Client: The target is a DUF2267 domain-containing protein from unclassified Elusimicrobiota.

Target sequence: MTESSQAHLFDKALAKTRHWLKEIELELGFNNPNDAYRALRAVLHAVRDRLPVKESAELAAQLPIMITGMYYSGWTPVNKPLKTKNLDEFMDTVAAQLPKGMDPLRITRGVIKVLERHVSAGEIKDVRRNFPEHLRQIWDEVPQYTR

Starting minibinder: SEEEEWEELEDIFIEDAEEFREILKEMIKTRSDPELVELAKKYLKEVNIIIKQFKEKKRREEEAQ

Predicted complex (target, then binder):
Amino acid sequence: MTESSQAHLFDKALAKTRHWLKEIELELGFNNPNDAYRALRAVLHAVRDRLPVKESAELAAQLPIMITGMYYSGWTPVNKPLKTKNLDEFMDTVAAQLPKGMDPLRITRGVIKVLERHVSAGEIKDVRRNFPEHLRQIWDEVPQYTR
Amino acid sequence: SEEEEWEELEDIFIEDAEEFREILKEMIKTRSDPELVELAKKYLKEVNIIIKQFKEKKRREEEAQ
């Protein structure tokens, strides 16, 4: 029923968001939701800014609505996609939103693992294609061949 | 406590949702891509409901204090 499906939309959105943040806490070894929030925000913003407008919207369509709101916070279509030159520049954009002392590469890979659990494989592949080869290690684990 | 930290994050997520709502309005106003406009309209309906329900929750909590 249409009215019934809207009656608890806020509560449902919170539950999905809390579930995602708990997965990030577990993946990265955090013990509080604020660190998980900052990690998720930092990585989503860095990925977002590498995507053309339509691809960014397609990725966002697979996020819980409150995380979509976070994803678009501070976003502008102007000069997107960004053209970062190397991994260090990309990692600096992530680190800028993290507490000091966190390893931005580890954080990025961990958040991407959580994204891969929730976003379709086809969409992950499409997003990954927007990253040049020198940045693709954020999407790939360093191979342990027999994993 | 973790519940207190989560409650503080609720405010932050709603601030993000309010900014997102303004972005969605602008996309509807200025975009000619019908696929993006329809997606933006869907999100606008949902985010308006979420913001309204959050504000109702906060109002009830303030009255109960």

Consultant: The structures and binding effects are all computed, not measured, so they may be mistaken.

Client: What does W6R/E19Q/E35K/Y43N do to the starting binder, our reference?

Consultant: It is predicted to impair binding. Binder Trp6 lies against target Leu14, Thr17, Arg18 and Leu21, whereas arginine only grazes Arg18. Binder Gln19 loses a hydrogen bond to target Gly74, Lys35 gives up the salt bridge to target Lys54, and Asn43 cannot reach the target backbone at Ala60 and Ala61. Any of these losses could contribute.

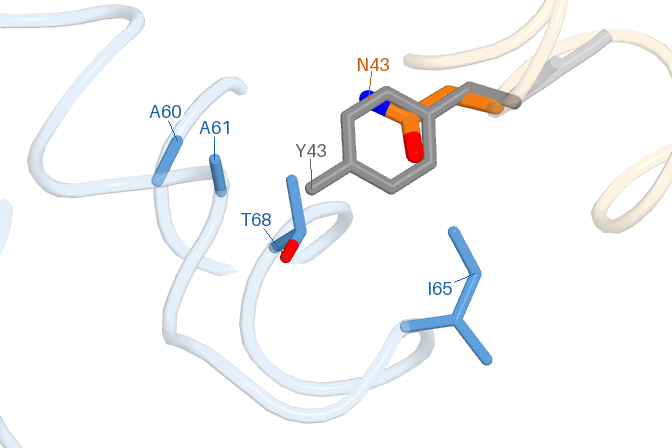
Y43N is shown with target Ala60, Ala61, Ile65 and Thr68, with the old side chain gray, the new one orange and target residues blue. Only one of the repeated predictions is pictured each time, with dashes for its possible hydrogen bonds; a bond that most other predictions lack is treated as absent in the text.

Client: What about F13Y/F20I?

Consultant: The predicted effect is strongly negative. In the binder's first helix, Phe13 sits among target Thr17, Leu21, Tyr37, Met66 and Met70, while Phe20 covers target Thr68, Gly69 and Tyr72. The variant has no reliable placement, so I can only infer that a hydroxyl in that greasy pocket, the loss of the second ring, or both are costly.

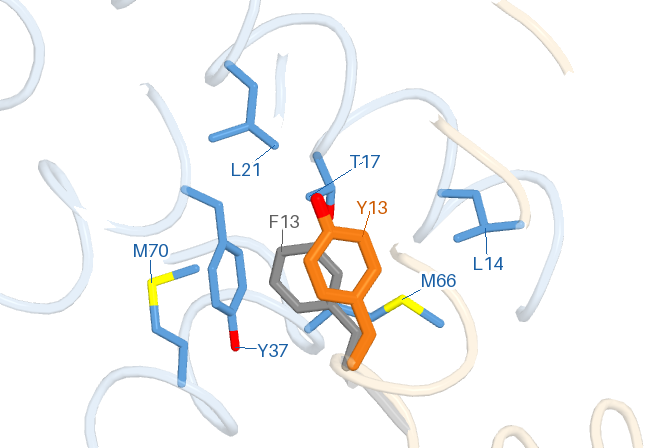
F13Y is shown among target Leu14, Thr17, Leu21, Tyr37, Met66 and Met70.

Client: And E5Y/E10I/F13W/D16K?

Consultant: This is expected to hurt badly, and the complex cannot be modelled with confidence. Tryptophan may be too large for the pocket around binder Phe13. Lysine also replaces binder Asp16, which hydrogen bonds to target Tyr37 and Ser73, bringing positive charge near target Arg41. The four mutations cannot be judged separately.

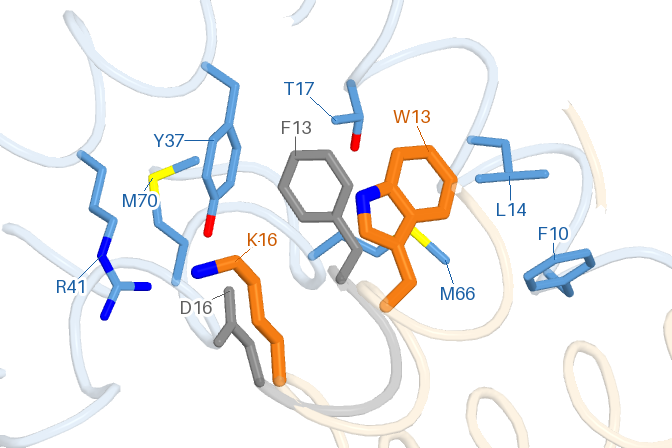
F13W and D16K are laid onto the earlier design's pose, near target Leu14, Tyr37, Arg41, Met66 and Met70.

Client: How does L39R/F54Y fare?

Consultant: It is predicted to improve binding and becomes the reference. Both mutations are in the binder's second helix. Arg39 keeps leucine's contact with target Ala61 and adds a hydrogen bond to the backbone of target Ala57, as its long stem and polar tip allow. Binder Tyr54 rests against target Phe10, as phenylalanine does. The new bond is a plausible reason, but neither mutation is isolated.

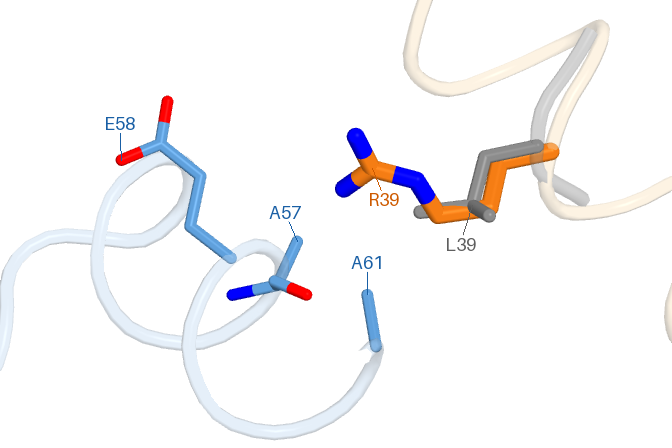
L39R is shown beside target Ala57, Glu58 and Ala61.

Client: What happens with F13I/E19Q/R31D/Y43N?

Consultant: The set is predicted to be harmless, and the reference stays. Binder Ile13 retains only target Tyr37 and Met66, suggesting that a smaller nonpolar residue is tolerable there. Binder Gln19 bonds to the target's Gly74 backbone, Asn43 still meets target Ile65, and Asp31, in the binder's loop, brushes target Val53. The contacts don't explain why a thinner interface costs so little.

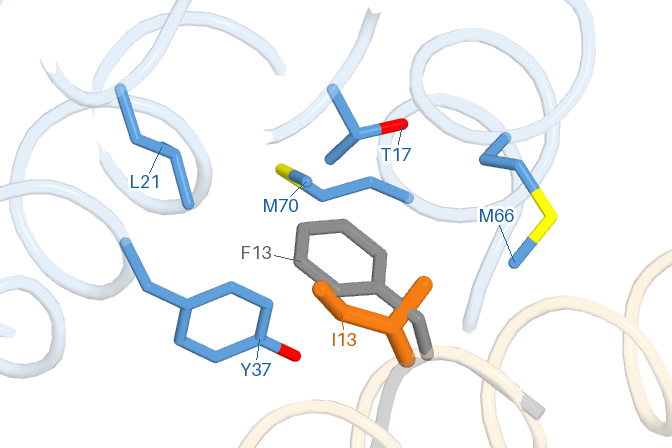
F13I is shown with target Thr17, Leu21, Tyr37, Met66 and Met70.

Client: And W6R/E19Q as a pair?

Consultant: That is expected to hurt. Again binder Arg6 abandons the surface tryptophan covers and only skims target Arg18, a like charge. Binder Gln19 keeps its hydrogen bond to target Ser73. Since E19Q is tolerated in the previous variant, W6R is the likelier cause: a flexible, charged chain is a poor substitute for a broad ring against leucines.

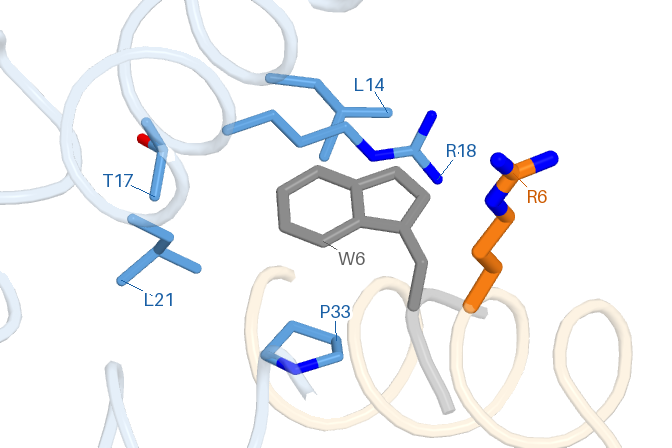
W6R is shown near target Leu14, Thr17, Arg18, Leu21 and Pro33.

Client: What is the prediction for E5Q/Y54I?

Consultant: The predicted effect is negative. Binder positions 5 and 54 still touch target Pro33 and Phe10, respectively, but binder Trp6 slips away from target Leu14 and Thr17. Isoleucine may match target Phe10 less well than an aromatic ring does, though the contacts leave the cause unclear.

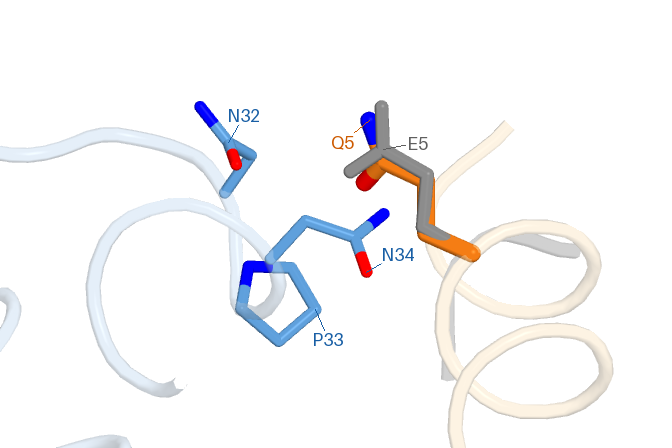
E5Q is shown beside target Asn32, Pro33 and Asn34.

Client: How about E2N/E10K?

Consultant: No real change is predicted. Binder Glu2 pairs with target Lys22 but also sits near the like-charged target Glu25. Asparagine trades both for a backbone hydrogen bond to target Asn31 and contact with Asn32 and Pro33, perhaps an even exchange. Binder Lys10 leans on target Leu14 just as glutamate does.

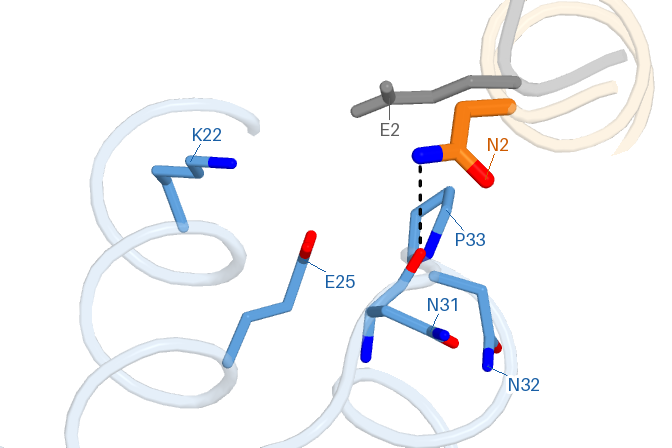
E2N is shown with target Lys22, Glu25, Asn31, Asn32 and Pro33.

Client: What does E5D/D16F/L36I/Y43E do?

Consultant: It is expected neither to help nor to hurt. Binder Phe16 loses aspartate's hydrogen bond to target Tyr37 but spreads over Tyr37, Gly69, Met70 and Ser73, which may compensate. Binder Glu43 keeps only target Ile65, Asp5 stays by target Pro33, and Ile36 loses an already faint contact. Once more, binder Tyr43 looks replaceable.

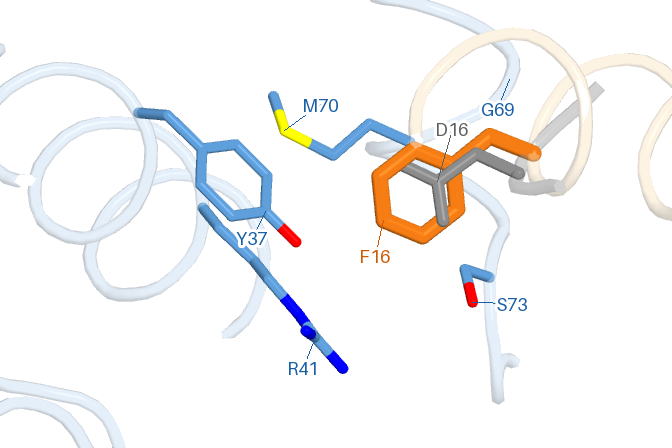
D16F is shown with target Tyr37, Arg41, Gly69, Met70 and Ser73.

Client: And L9F/F13H?

Consultant: This pair is predicted to be very harmful. Binder His13 reaches only target Thr17 and Met66, while binder Phe9 shifts from target Pro33 and Asn34 toward Leu14, Thr17 and Leu21. Binder Trp6 loses target Leu14. A polar ring probably suits the pocket poorly, and the larger residue at position 9 may crowd its neighbors.

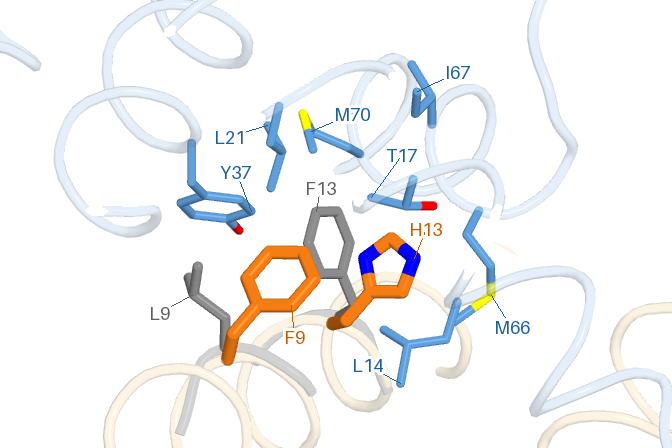
F13H and L9F are shown among target Leu14, Thr17, Leu21, Tyr37, Met66 and Met70.

Client: What about E35D/Q53H?

Consultant: The predicted effect is neutral. Binder Gln53 hydrogen bonds to the target backbone at Gln6, Ala7, Leu9 and Phe10. Histidine gives that up and rests against target Ala7 and Phe10, so surface contact may stand in for those bonds. Binder position 35 has no lasting contact before or after.

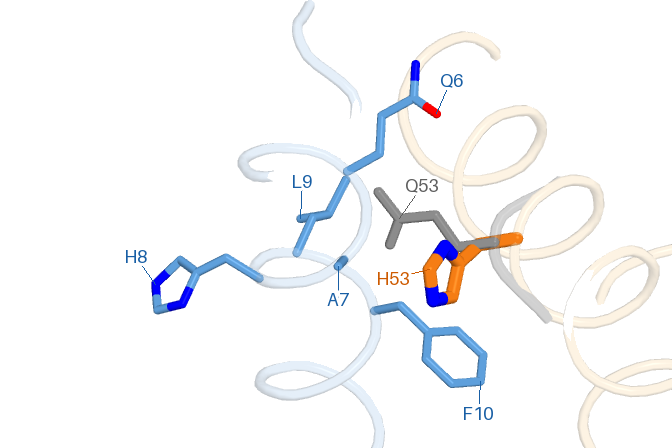
Q53H is shown alongside target Gln6, Ala7, His8, Leu9 and Phe10.

Client: How does I14F/E19T compare?

Consultant: It is predicted to impair binding. Binder Phe14 keeps target Phe10 and adds Met66, but binder Thr19 loses glutamate's hydrogen bonds to target Ser73 and Gly74. Threonine may be too short to span a gap that glutamate and glutamine both cross, although the extra bulk at position 14 could also matter.

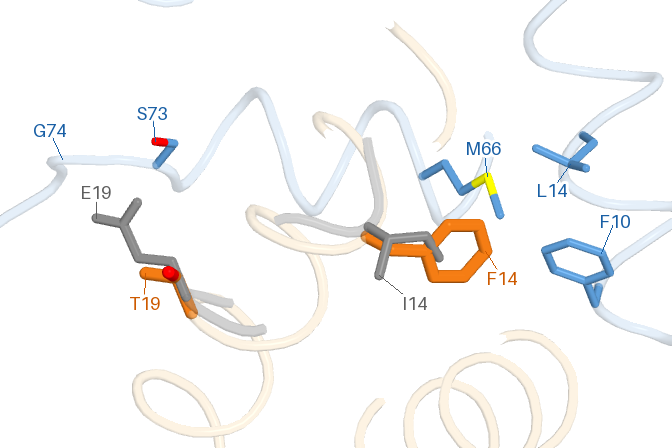
I14F and E19T are shown with target Phe10, Leu14, Met66, Ser73 and Gly74.

Client: What comes of E8K/A17L/I23V/E46L?

Consultant: The predicted effect is positive, so this becomes the reference. Binder Leu17 reaches target Ile65 and Met66, which alanine does not. Binder Leu46 meets target Ile65 in place of glutamate's contact with target Leu9. Binder Val23 touches target Trp75 instead of Tyr72, and Lys8 makes no lasting contact. Better nonpolar cover around target Ile65 is a reasonable explanation, though the credit belongs to the set.

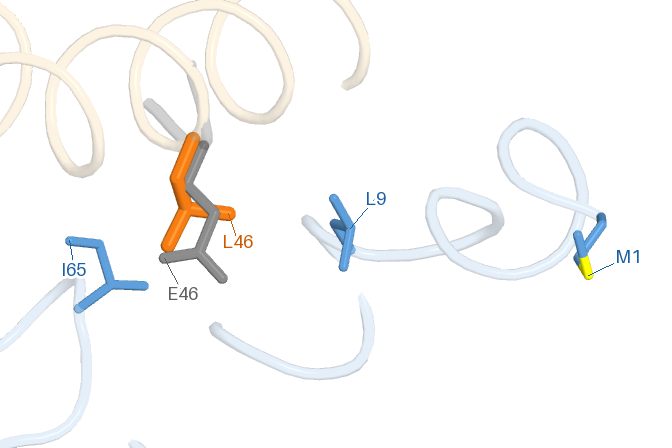
E46L is shown with target Met1, Leu9 and Ile65.

Client: And I12T/R39Q/L46I/Q53F?

Consultant: Predicted binding is about the same. Binder Gln39 loses arginine's hydrogen bond to target Ala57 and the salt bridge it has in this reference with target Glu58. Binder Ile46 only brushes target Leu9 and Ile65, while Thr12 stays against target Tyr37. Binder Phe53 swaps backbone bonds for contact with target Gln6, Ala7 and Phe10, possibly offsetting the losses.

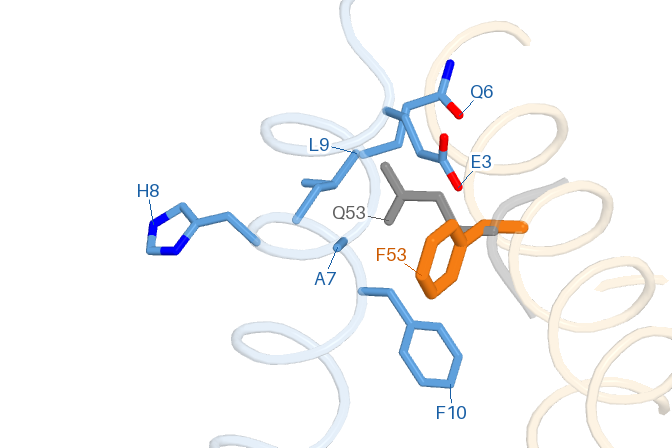
Q53F is shown near target Glu3, Gln6, Ala7, Leu9 and Phe10.

Client: What does I14N/I50L change?

Consultant: It is predicted to be harmless, without a gain. Binder Leu50 covers the same target Leu9, Phe10 and Ile65 as isoleucine, fitting for so similar a side chain. Binder Asn14 lets go of target Phe10, which suggests that this contact is dispensable.

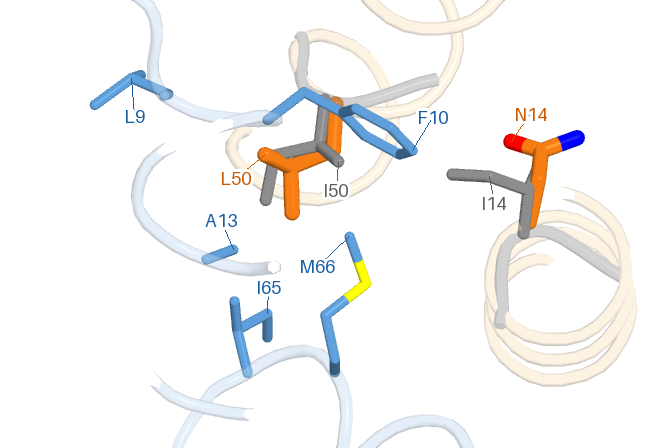
I50L and I14N are shown with target Leu9, Phe10, Ala13, Ile65 and Met66.

Client: How about D11S/I12M?

Consultant: Little difference is expected. Binder position 11 stays clear of the target with either residue. Binder Met12 lies against target Tyr37, as isoleucine and threonine do, so that ring seems to accept various partners.

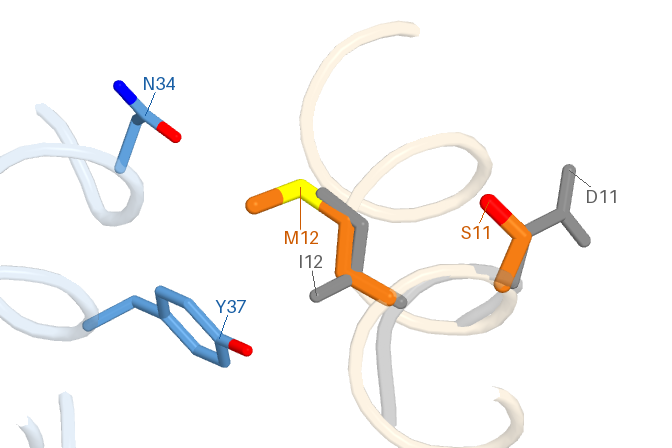
I12M and D11S are shown with target Asn34 and Tyr37.

Client: And L24M/P34E?

Consultant: This also comes out neutral in the prediction. Binder Met24 reaches target Tyr72, which leucine does not, but the added contact brings no evident benefit. Binder position 34 remains out of contact.

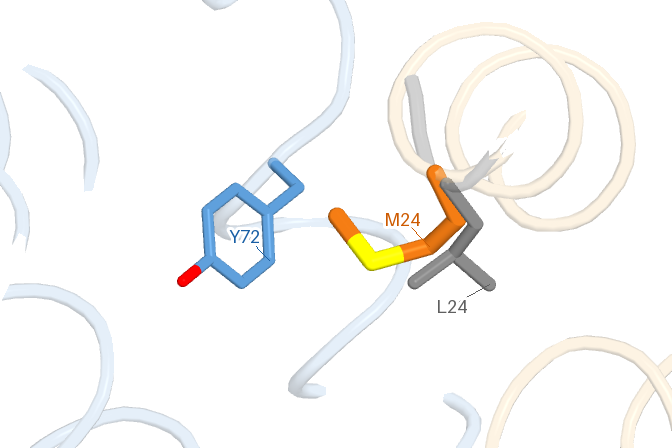
L24M is shown beside target Tyr72.

Client: What is expected of L9F/I14H/D16N/L46F?

Consultant: It is expected to hurt. Binder Asn16 keeps the hydrogen bond to target Tyr37 but loses aspartate's bond to Ser73 and its salt bridge, in this reference, with target Arg41. Binder His14 leaves target Phe10, while Phe9 adds target Asn34 and Phe46 adds target Leu9. The lost charge may matter, but the uncharged Phe16 is tolerated in an earlier variant, so crowding by the new rings is also possible.

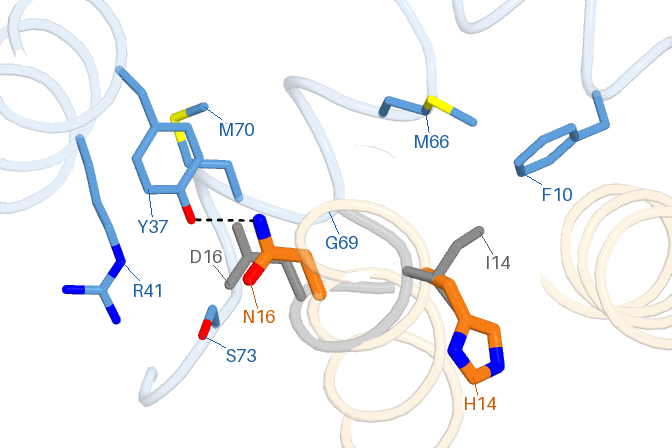
D16N and I14H are shown with target Phe10, Tyr37, Arg41, Met70 and Ser73.

Client: What about E5I/E18K?

Consultant: The predicted effect is negligible. Binder Ile5 touches target Pro33 just as glutamate does, and binder position 18 makes no lasting contact with either charge. This tolerance at position 5 points toward Y54I as the likelier problem in E5Q/Y54I.

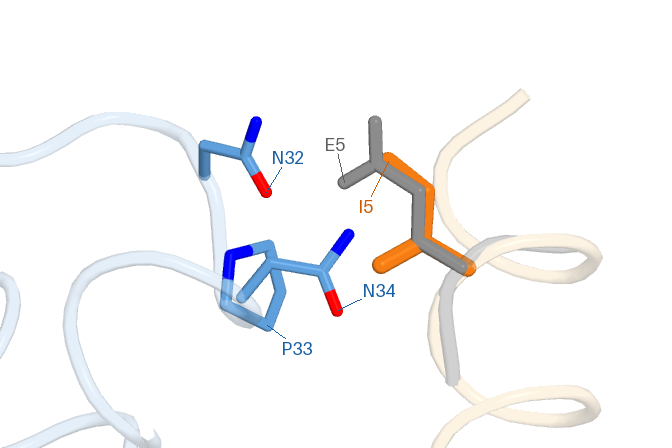
E5I is shown beside target Asn32, Pro33 and Asn34.

Client: Which design is best overall?

Consultant: The one carrying L39R/F54Y and E8K/A17L/I23V/E46L. It is predicted to bind better than the start, with a confidently modelled interface.

Final sequence: SEEEEWEKLEDIFIEDLEEFREVLKEMIKTRSDPELVERAKKYLKLVNIIIKQYKEKKRREEEAQ

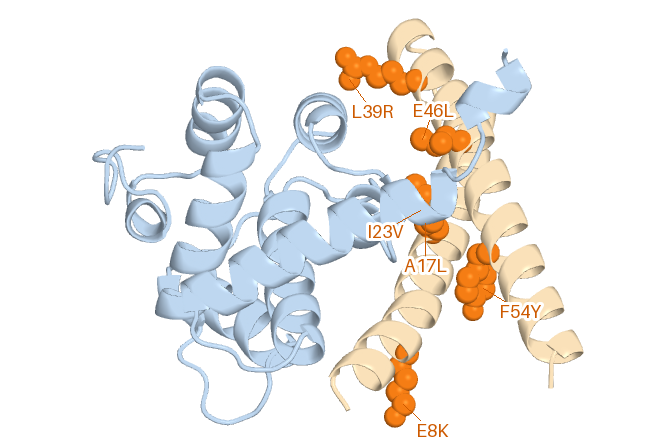
The whole final complex is shown with the target pale blue, the binder pale orange and side chains that differ from the start as orange spheres.

Client: So what does this target want from a binder?

Consultant: The predictions favor nonpolar cover from both helices, though most mutations come in groups, so individual roles are inferred. On the first helix, they favor tryptophan at binder position 6 against target Arg18 and Leu21, leucine at 9 by target Pro33 and Tyr37, and phenylalanine at 13 in the pocket lined by target Leu21, Tyr37, Met66 and Met70, with isoleucine tolerated. Binder Phe20 is worth keeping against target Tyr72.

The best design also places binder Leu17, Leu46 and Ile50 around target Ile65, and an aromatic ring at binder position 54 against target Phe10. Its polar links come from binder Asp16 to target Tyr37, Arg41 and Ser73, Glu19 to target Ser73 and Gly74, and Arg39 to target Ala57 and Glu58, although each can be replaced in some combination. Binder positions 5, 12, 43 and 53 look permissive.

The predictions most strongly disfavor variants with a polar or larger ring at binder position 13. They also argue against arginine at 6 and, less firmly, phenylalanine at 9, a short side chain at 19 and losing the ring at 54.